Designing a nanobody against the heme exporter protein CcmA

The target is CcmA from Alphaproteobacteria, the ATP-binding protein of a heme ABC exporter.

Target sequence: MTDGTKPSAPAVEARDISLRRGGRTIVAGVTFAVNPGDLYLLHGPNGSGKTTLLRALAGFSRPACGSLKRAVGRTILLGYADAVKAAFTAKENIDFWGALYGAAPATVERAISQLRIFPFLNQRTGTLSSGQRRRLALCRVVISRRPIWLLDEPTAGMDAASVATAVDLIAGHCRSGGSAVVATHEALPFAGARTITLADAA

Its site combines a largely hydrophobic helical surface, including F96, A99 and L100, with loops carrying F60, K85, A87 and F88. The binder is a nanobody of 118 residues.

Starting sequence: QVQLQESGGGLVQAGGSLRLSCAASGYTGSYAFMGWYRQAPGKEREFVAAILLGVIPKYADSVKGRFTISRDNAKNTVYLQMNSLKPEDTAVYYCAALRTDDLDTQYWGQGTQVTVSS

In silico complex, binder last:
Amino acid sequence: MTDGTKPSAPAVEARDISLRRGGRTIVAGVTFAVNPGDLYLLHGPNGSGKTTLLRALAGFSRPACGSLKRAVGRTILLGYADAVKAAFTAKENIDFWGALYGAAPATVERAISQLRIFPFLNQRTGTLSSGQRRRLALCRVVISRRPIWLLDEPTAGMDAASVATAVDLIAGHCRSGGSAVVATHEALPFAGARTITLADAA
Amino acid sequence: QVQLQESGGGLVQAGGSLRLSCAASGYTGSYAFMGWYRQAPGKEREFVAAILLGVIPKYADSVKGRFTISRDNAKNTVYLQMNSLKPEDTAVYYCAALRTDDLDTQYWGQGTQVTVSS
């Protein structure tokens, strides 16, 4: 965290936003702010609009009502469908992301180490287990060096050890002054997390 | 929205050459990925070649050394020069693109048939 200097405004601010999909209101009247250090758990049943909300926060859609303030270039979205190129090796995907985000080699090496990618680094991504693909997809989030992480089911398909690694990674990001919004149906052990609960679609 | 139009397919004898073109329209930003996949009857669609970040060529092992991918940056067009063609290269060739600002959506063209006779 920067010494003696803090942003006075939230990284993302939603005021009474409503979101639509397919002509229906999926999310109604949501208000919250994501400040540096904040970790939000986004709960709700399937179809309650968790993915829709994350995509709006990432800037891929505009709210139908209300206001959403966000700074361009500060978010990274890990969607449920990952952006991994199945025909590329894990290394080739990582090299592509490193170039895309202008990441220093040390950042890339740290991501590979933290997410335990090395054992399958030279394997084609299409042959990986779902848990391995999810760990690889989290590598992109780390490599992006974006302060605001928008994560849709980031631990899906992981074993318990990998879930613990992902939880520590996300929590550490927030402790260092970043922020995260995590959509999950799992009971993840985040201390001090705030909760946004979405209702069933009306 | 992004529209991809392929051209240049056709019938050619083994050992011959073809040049495929793919023109992208409907988006004014940059592409993180533009390239080619192919699908033979009864087989899965497979990666052929791409230009990453406008400058980095990537090839499947089966075409390396025979195919060359290039790009006209001014026209948002990628080209696939296919030399030393083999009957195994017979397939529908699809252009694919990925916008730099939306890595979760891949766009596809309609495809162009390439047939290599022996």

Numbering runs sequentially along each chain and follows no antibody scheme. Every structure here is predicted, and every verdict on binding is computed from those models, not measured.

At the start, binder A32 in CDR1 and L52 and L53 in CDR2 gather around target F96. Framework residues F47 and K58 meet target F88, while CDR3 reaches target F60, K85 and L100. Each variant is built from and compared with the reference, the best design so far, which is initially the starting sequence.

What happens when L52->V shortens a side chain in CDR2? The variant is expected to be a weaker binder. Binder L52 rests against the rings of target F88 and F96, whereas the valine version cannot be placed reliably on the target. Valine is still hydrophobic, but it may lack the reach to span both rings.

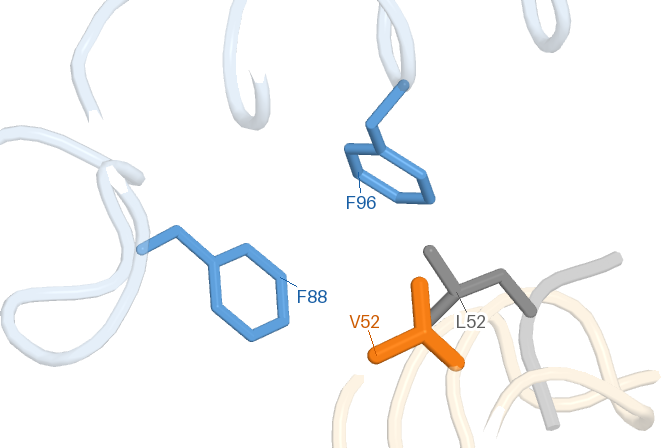
L52->V beside target F88 and F96, with the old side chain in gray, the new one in orange and target residues in blue. Throughout, dashed lines are the polar contacts of just the one model drawn; the text counts only contacts that most of the models share.

How does T100->W in CDR3 fare? A weaker binder is expected. The binder's threonine only grazes target L100, and with tryptophan the model finds no convincing arrangement of the complex. A light contact need not mean there is room to fill, and the large indole may not fit.

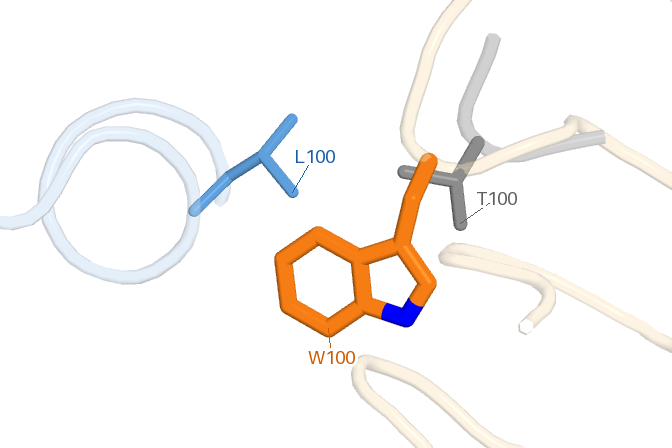
T100->W near target L100.

What does an aromatic ring do in CDR2, through L53->F? This variant is expected to be a much weaker binder. Binder L53 nestles against target F96, A99 and L100, but phenylalanine leaves the docking uncertain. Since both side chains are hydrophobic, the likely problem is the shape of a broad, rigid ring against the helix.

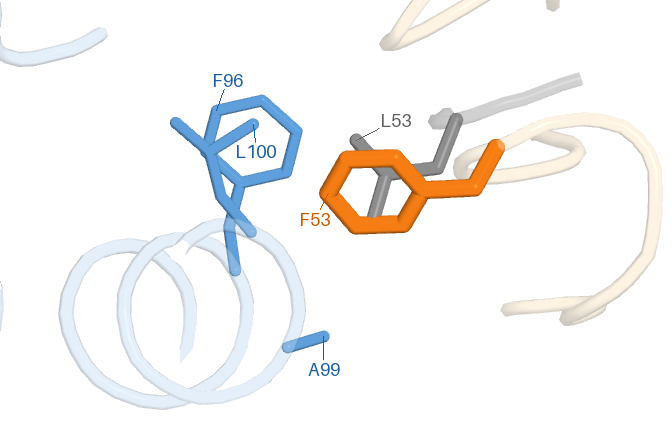
L53->F with target F96, A99 and L100.

And what of A32->L in CDR1? It too is expected to bind much more weakly. The binder's alanine sets its methyl group against target F96, and no dependable complex emerges with leucine. The chains probably approach too closely here to admit the extra carbons.

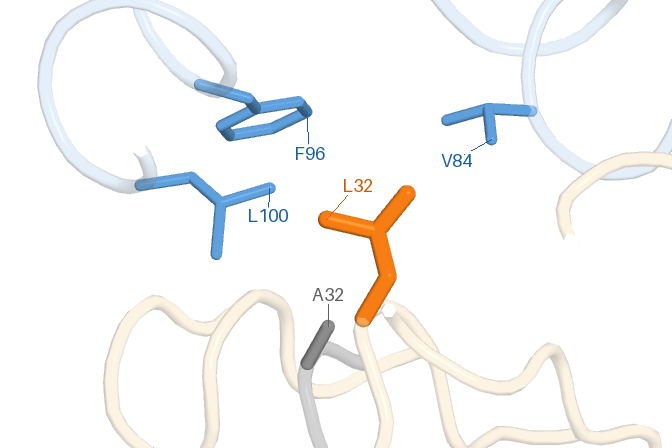
A32->L among target V84, F96 and L100.

How do framework and CDR3 edits work together in K58->N + Q106->W? The expected result is a far weaker binder. In the reference, binder K58 lies against target F88 and forms a salt bridge with target E92, while binder Q106 hydrogen-bonds to target K85. The variant has no trustworthy placement. Asparagine lacks lysine's charge and tryptophan lacks glutamine's acceptor oxygen, so either edit could be responsible.

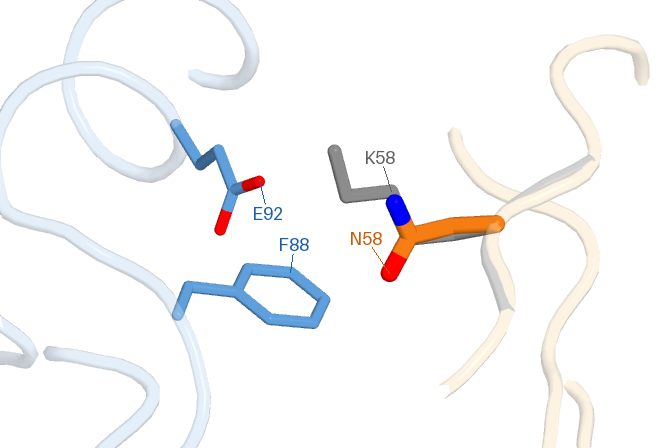
K58->N near target F88 and E92, with the variant laid onto the reference's pose.

What follows from reversing a CDR3 charge with D104->R? Binding is expected to weaken. Binder D104 sits loosely by target R55, L77, G79, A81 and A83, and the arginine version does not settle into a clear position. A long, positive side chain may be unwelcome near target R55.

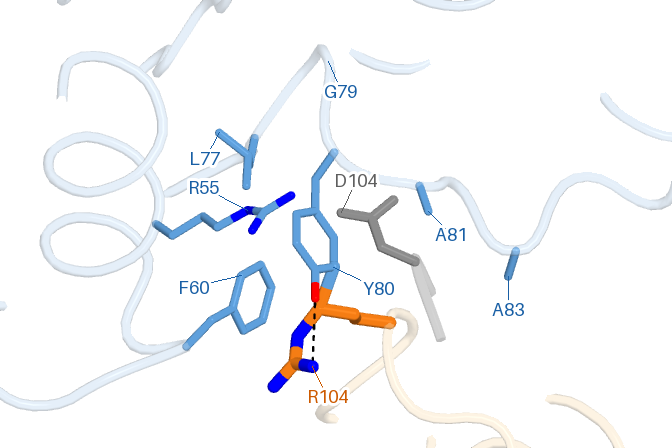
D104->R with target R55, F60, L77, G79, Y80, A81 and A83.

What if the same position keeps its charge, with D104->E? This variant is expected to be a much stronger binder, and it becomes the reference. Where aspartate only skims the surface, binder E104 fits along target L78, G79, A81, D82 and A83. It also hydrogen-bonds to the backbone of target G79 and forms a salt bridge with target R140. One extra methylene apparently brings the carboxylate within reach of these partners.

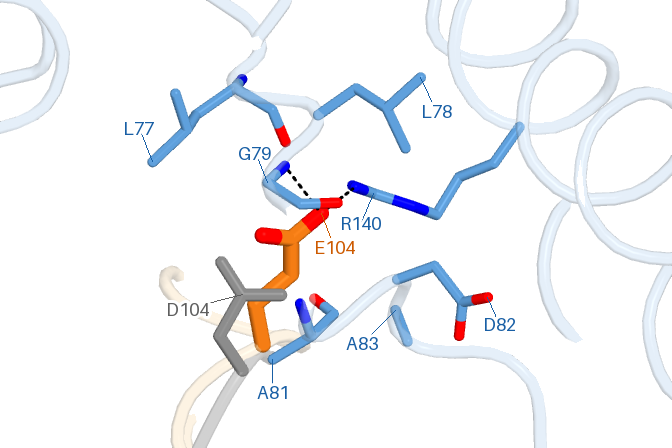
D104->E with target L77, L78, G79, A81, D82, A83 and R140.

With binder E104 in place, what comes of A32->V + L53->F? A much weaker binder is expected. Both original residues touch target F96, with binder L53 also covering target A99 and L100, and the variant cannot be docked with confidence. The phenylalanine was already unfavorable alone, so this result says little about valine itself.

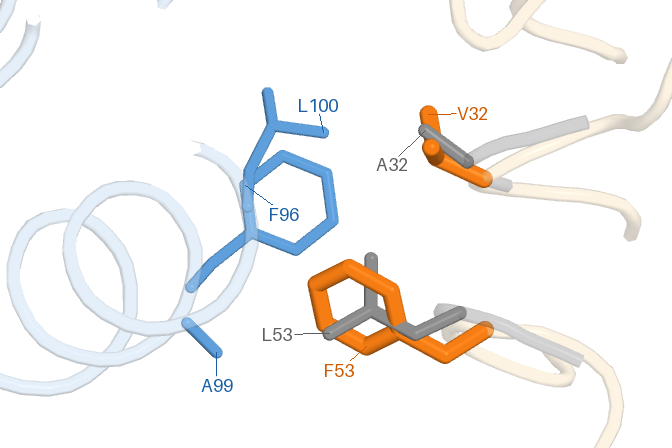
A32->V + L53->F beside target F96, A99 and L100.

How does the framework respond to K58->E? The design is expected to be a far weaker binder. The binder's lysine leans on target F88 and pairs with target E92, while glutamate yields no reliable binding geometry. Putting a negative charge opposite target E92 plausibly turns attraction into repulsion.

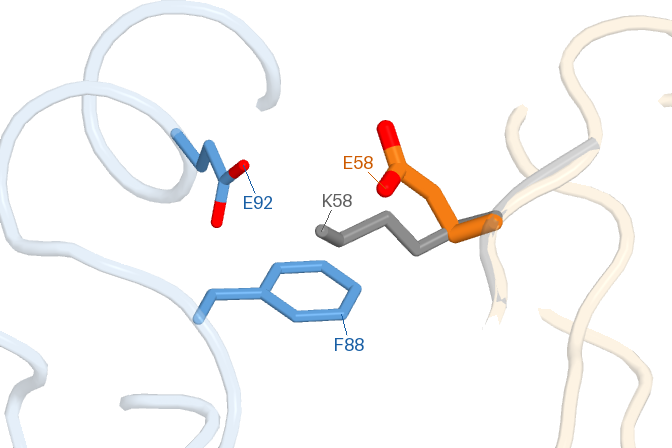
K58->E near target F88 and E92, with the variant superposed on the reference's pose.

What does a hydrophobic residue bring to CDR3 in D102->I? The expectation is weaker binding. Binder D102 rests on target F60, but isoleucine keeps no consistent contact with the target. Nearby, binder E104 loses its hydrogen bond to target G79 and its packing against target G79 and D82. This suggests that an edit at one position can disturb how the rest of the loop sits.

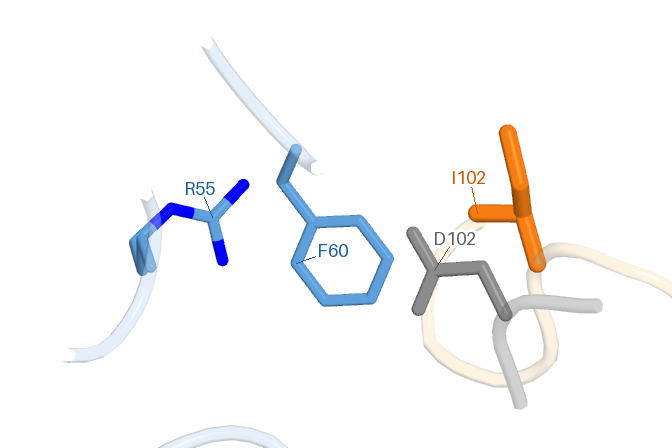
D102->I near target R55 and F60.

What about replacing both of those acids, with D102->Y + E104->V? This variant is expected to be a much weaker binder. Binder Y102 keeps the contact with target F60 and adds a hydrogen bond to target R55. Binder V104, however, merely brushes target L77, A81, A83 and R140, without glutamate's salt bridge or backbone hydrogen bond. That loss probably outweighs the gain, although neither edit is tested alone.

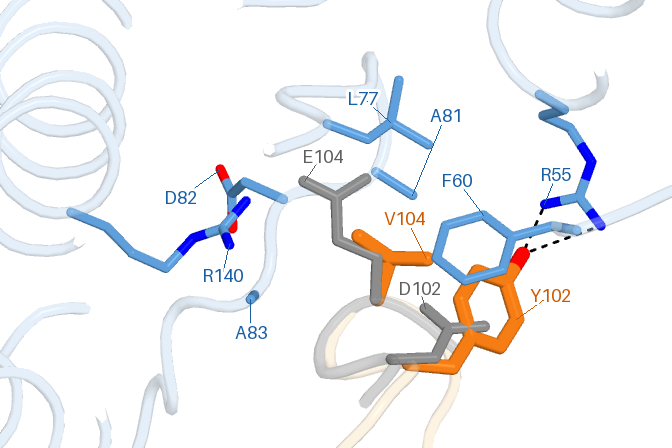
D102->Y + E104->V with target R55, F60, L77, A81, D82, A83 and R140.

What is the effect of lengthening another CDR3 acid, with D101->E? A stronger binder is expected, and the edit joins E104 in the new reference. Both the old and the new side chain make only glancing contact with target F60, so the contacts do not explain the improvement.

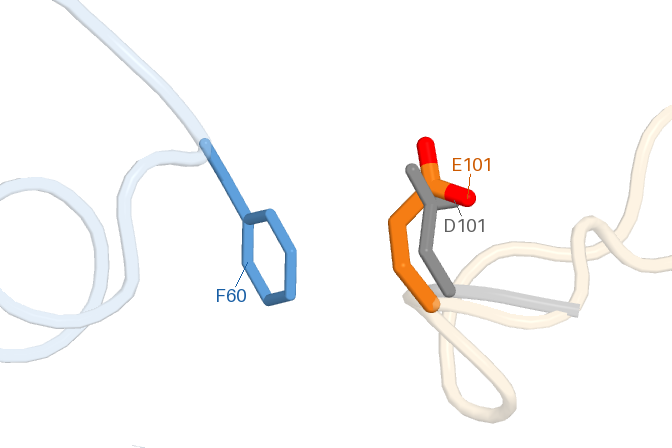
D101->E beside target F60.

How do the conservative edits L53->I + D102->N turn out? Together they are expected to give a weaker binder. Binder I53 holds on to target F96 and A99 but loses L100. Binder N102 stays against target F60 but lacks the salt bridge that D102 makes with target R55 in this reference.

Contacts shift elsewhere as well. Binder V55 gains target D95 and F96, and binder L103 also meets F96. Meanwhile, binder F33 and Y37 let go of target K85, and binder E104 slips off target L78. The interface seems to settle differently, and the cost cannot be assigned to either edit.

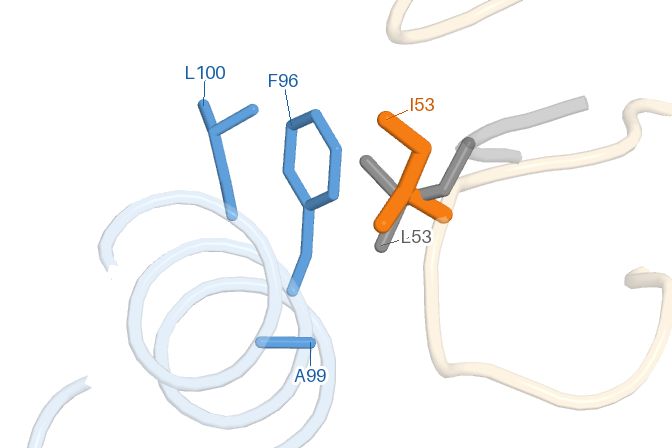
L53->I with target F96, A99 and L100.

What happens with Y31->F + L98->D, in CDR1 and CDR3? The variant is expected to be a stronger binder, so both edits pass into the reference. Binder position 31 has no lasting target contact with either ring. Binder L98 hardly meets target K85, whereas D98 forms a salt bridge with it. The hydrogen bonds from binder Y37 and Q106 to that lysine disappear, and binder A32 gains contact with target L100. A charged partner for the lysine is an appealing explanation, but no variant separates the two edits.

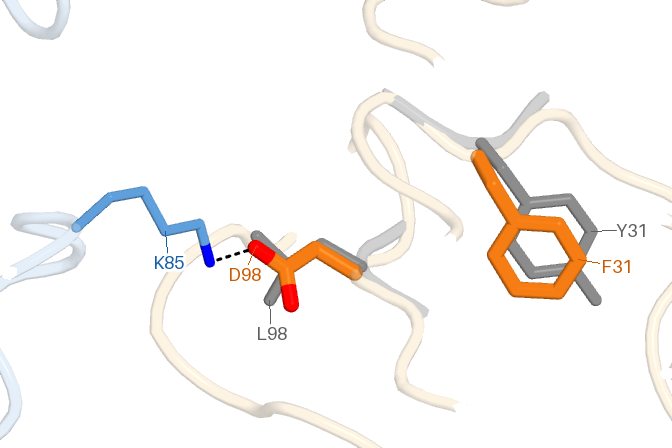
Y31->F + L98->D with target K85.

How does a ring compare with an acid in CDR3, through E104->F? It is expected to make a weaker binder. Binder F104 lies against target F60, L77, A81, D82 and A83, but cannot reproduce glutamate's hydrogen bond to target G79 or salt bridge with target R140. Binder A32 also loses its contact with target L100. Hydrophobic packing apparently does not make up for the polar interactions here.

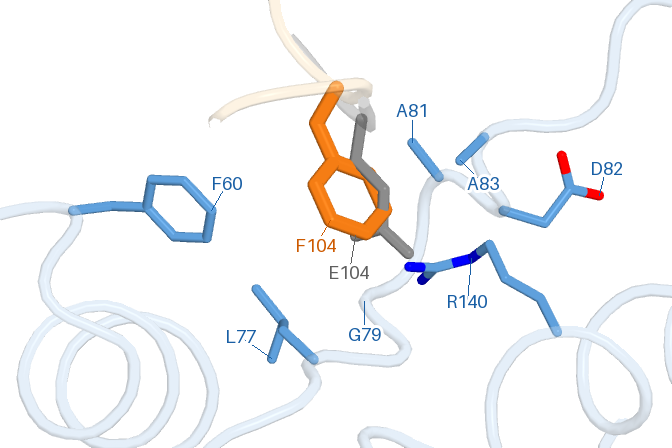
E104->F among target F60, L77, G79, A81, D82, A83 and R140.

The best design overall carries Y31->F + L98->D + D101->E + D104->E. It is expected to be a much stronger binder than the starting nanobody, and its interface is modelled with confidence.

Final sequence: QVQLQESGGGLVQAGGSLRLSCAASGYTGSFAFMGWYRQAPGKEREFVAAILLGVIPKYADSVKGRFTISRDNAKNTVYLQMNSLKPEDTAVYYCAADRTEDLETQYWGQGTQVTVSS

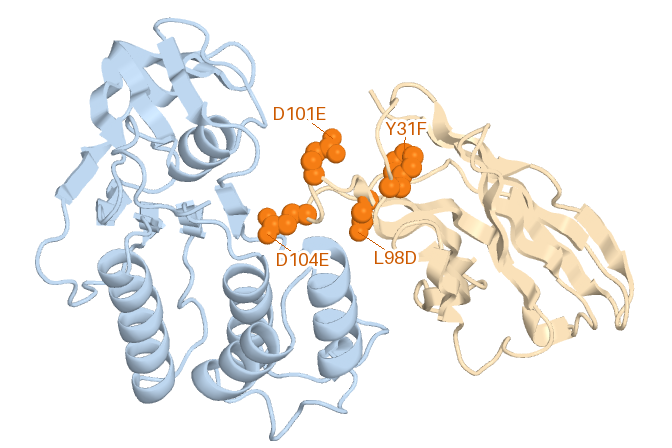
The whole final complex, with the target in pale blue, the binder in pale orange and the side chains that differ from the start as orange spheres.

Against the hydrophobic part of this target, the predictions favor a small alanine at binder position 32 and leucines at 52 and 53, which together cover target F88, F96, A99 and L100. Binder K58 supplies a long, positive side chain for target F88 and E92. Binder F33, F47 and L103 add packing, and binder D61 pairs with target R124, though no variant tests these positions.

In CDR3, the predictions favor well-placed acids. The clearest case is glutamate at binder position 104, long enough to reach target R140 and the backbone of target G79. They also favor aspartate at 102, glutamate at 101 and, when introduced along with binder F31, aspartate at 98 facing target K85. They argue against the bulkier residues tried at binder positions 32, 53 and 100, against shortening 52, against reversing the charge at 58 or 104, and against trading the acids at 102 and 104 for hydrophobic side chains.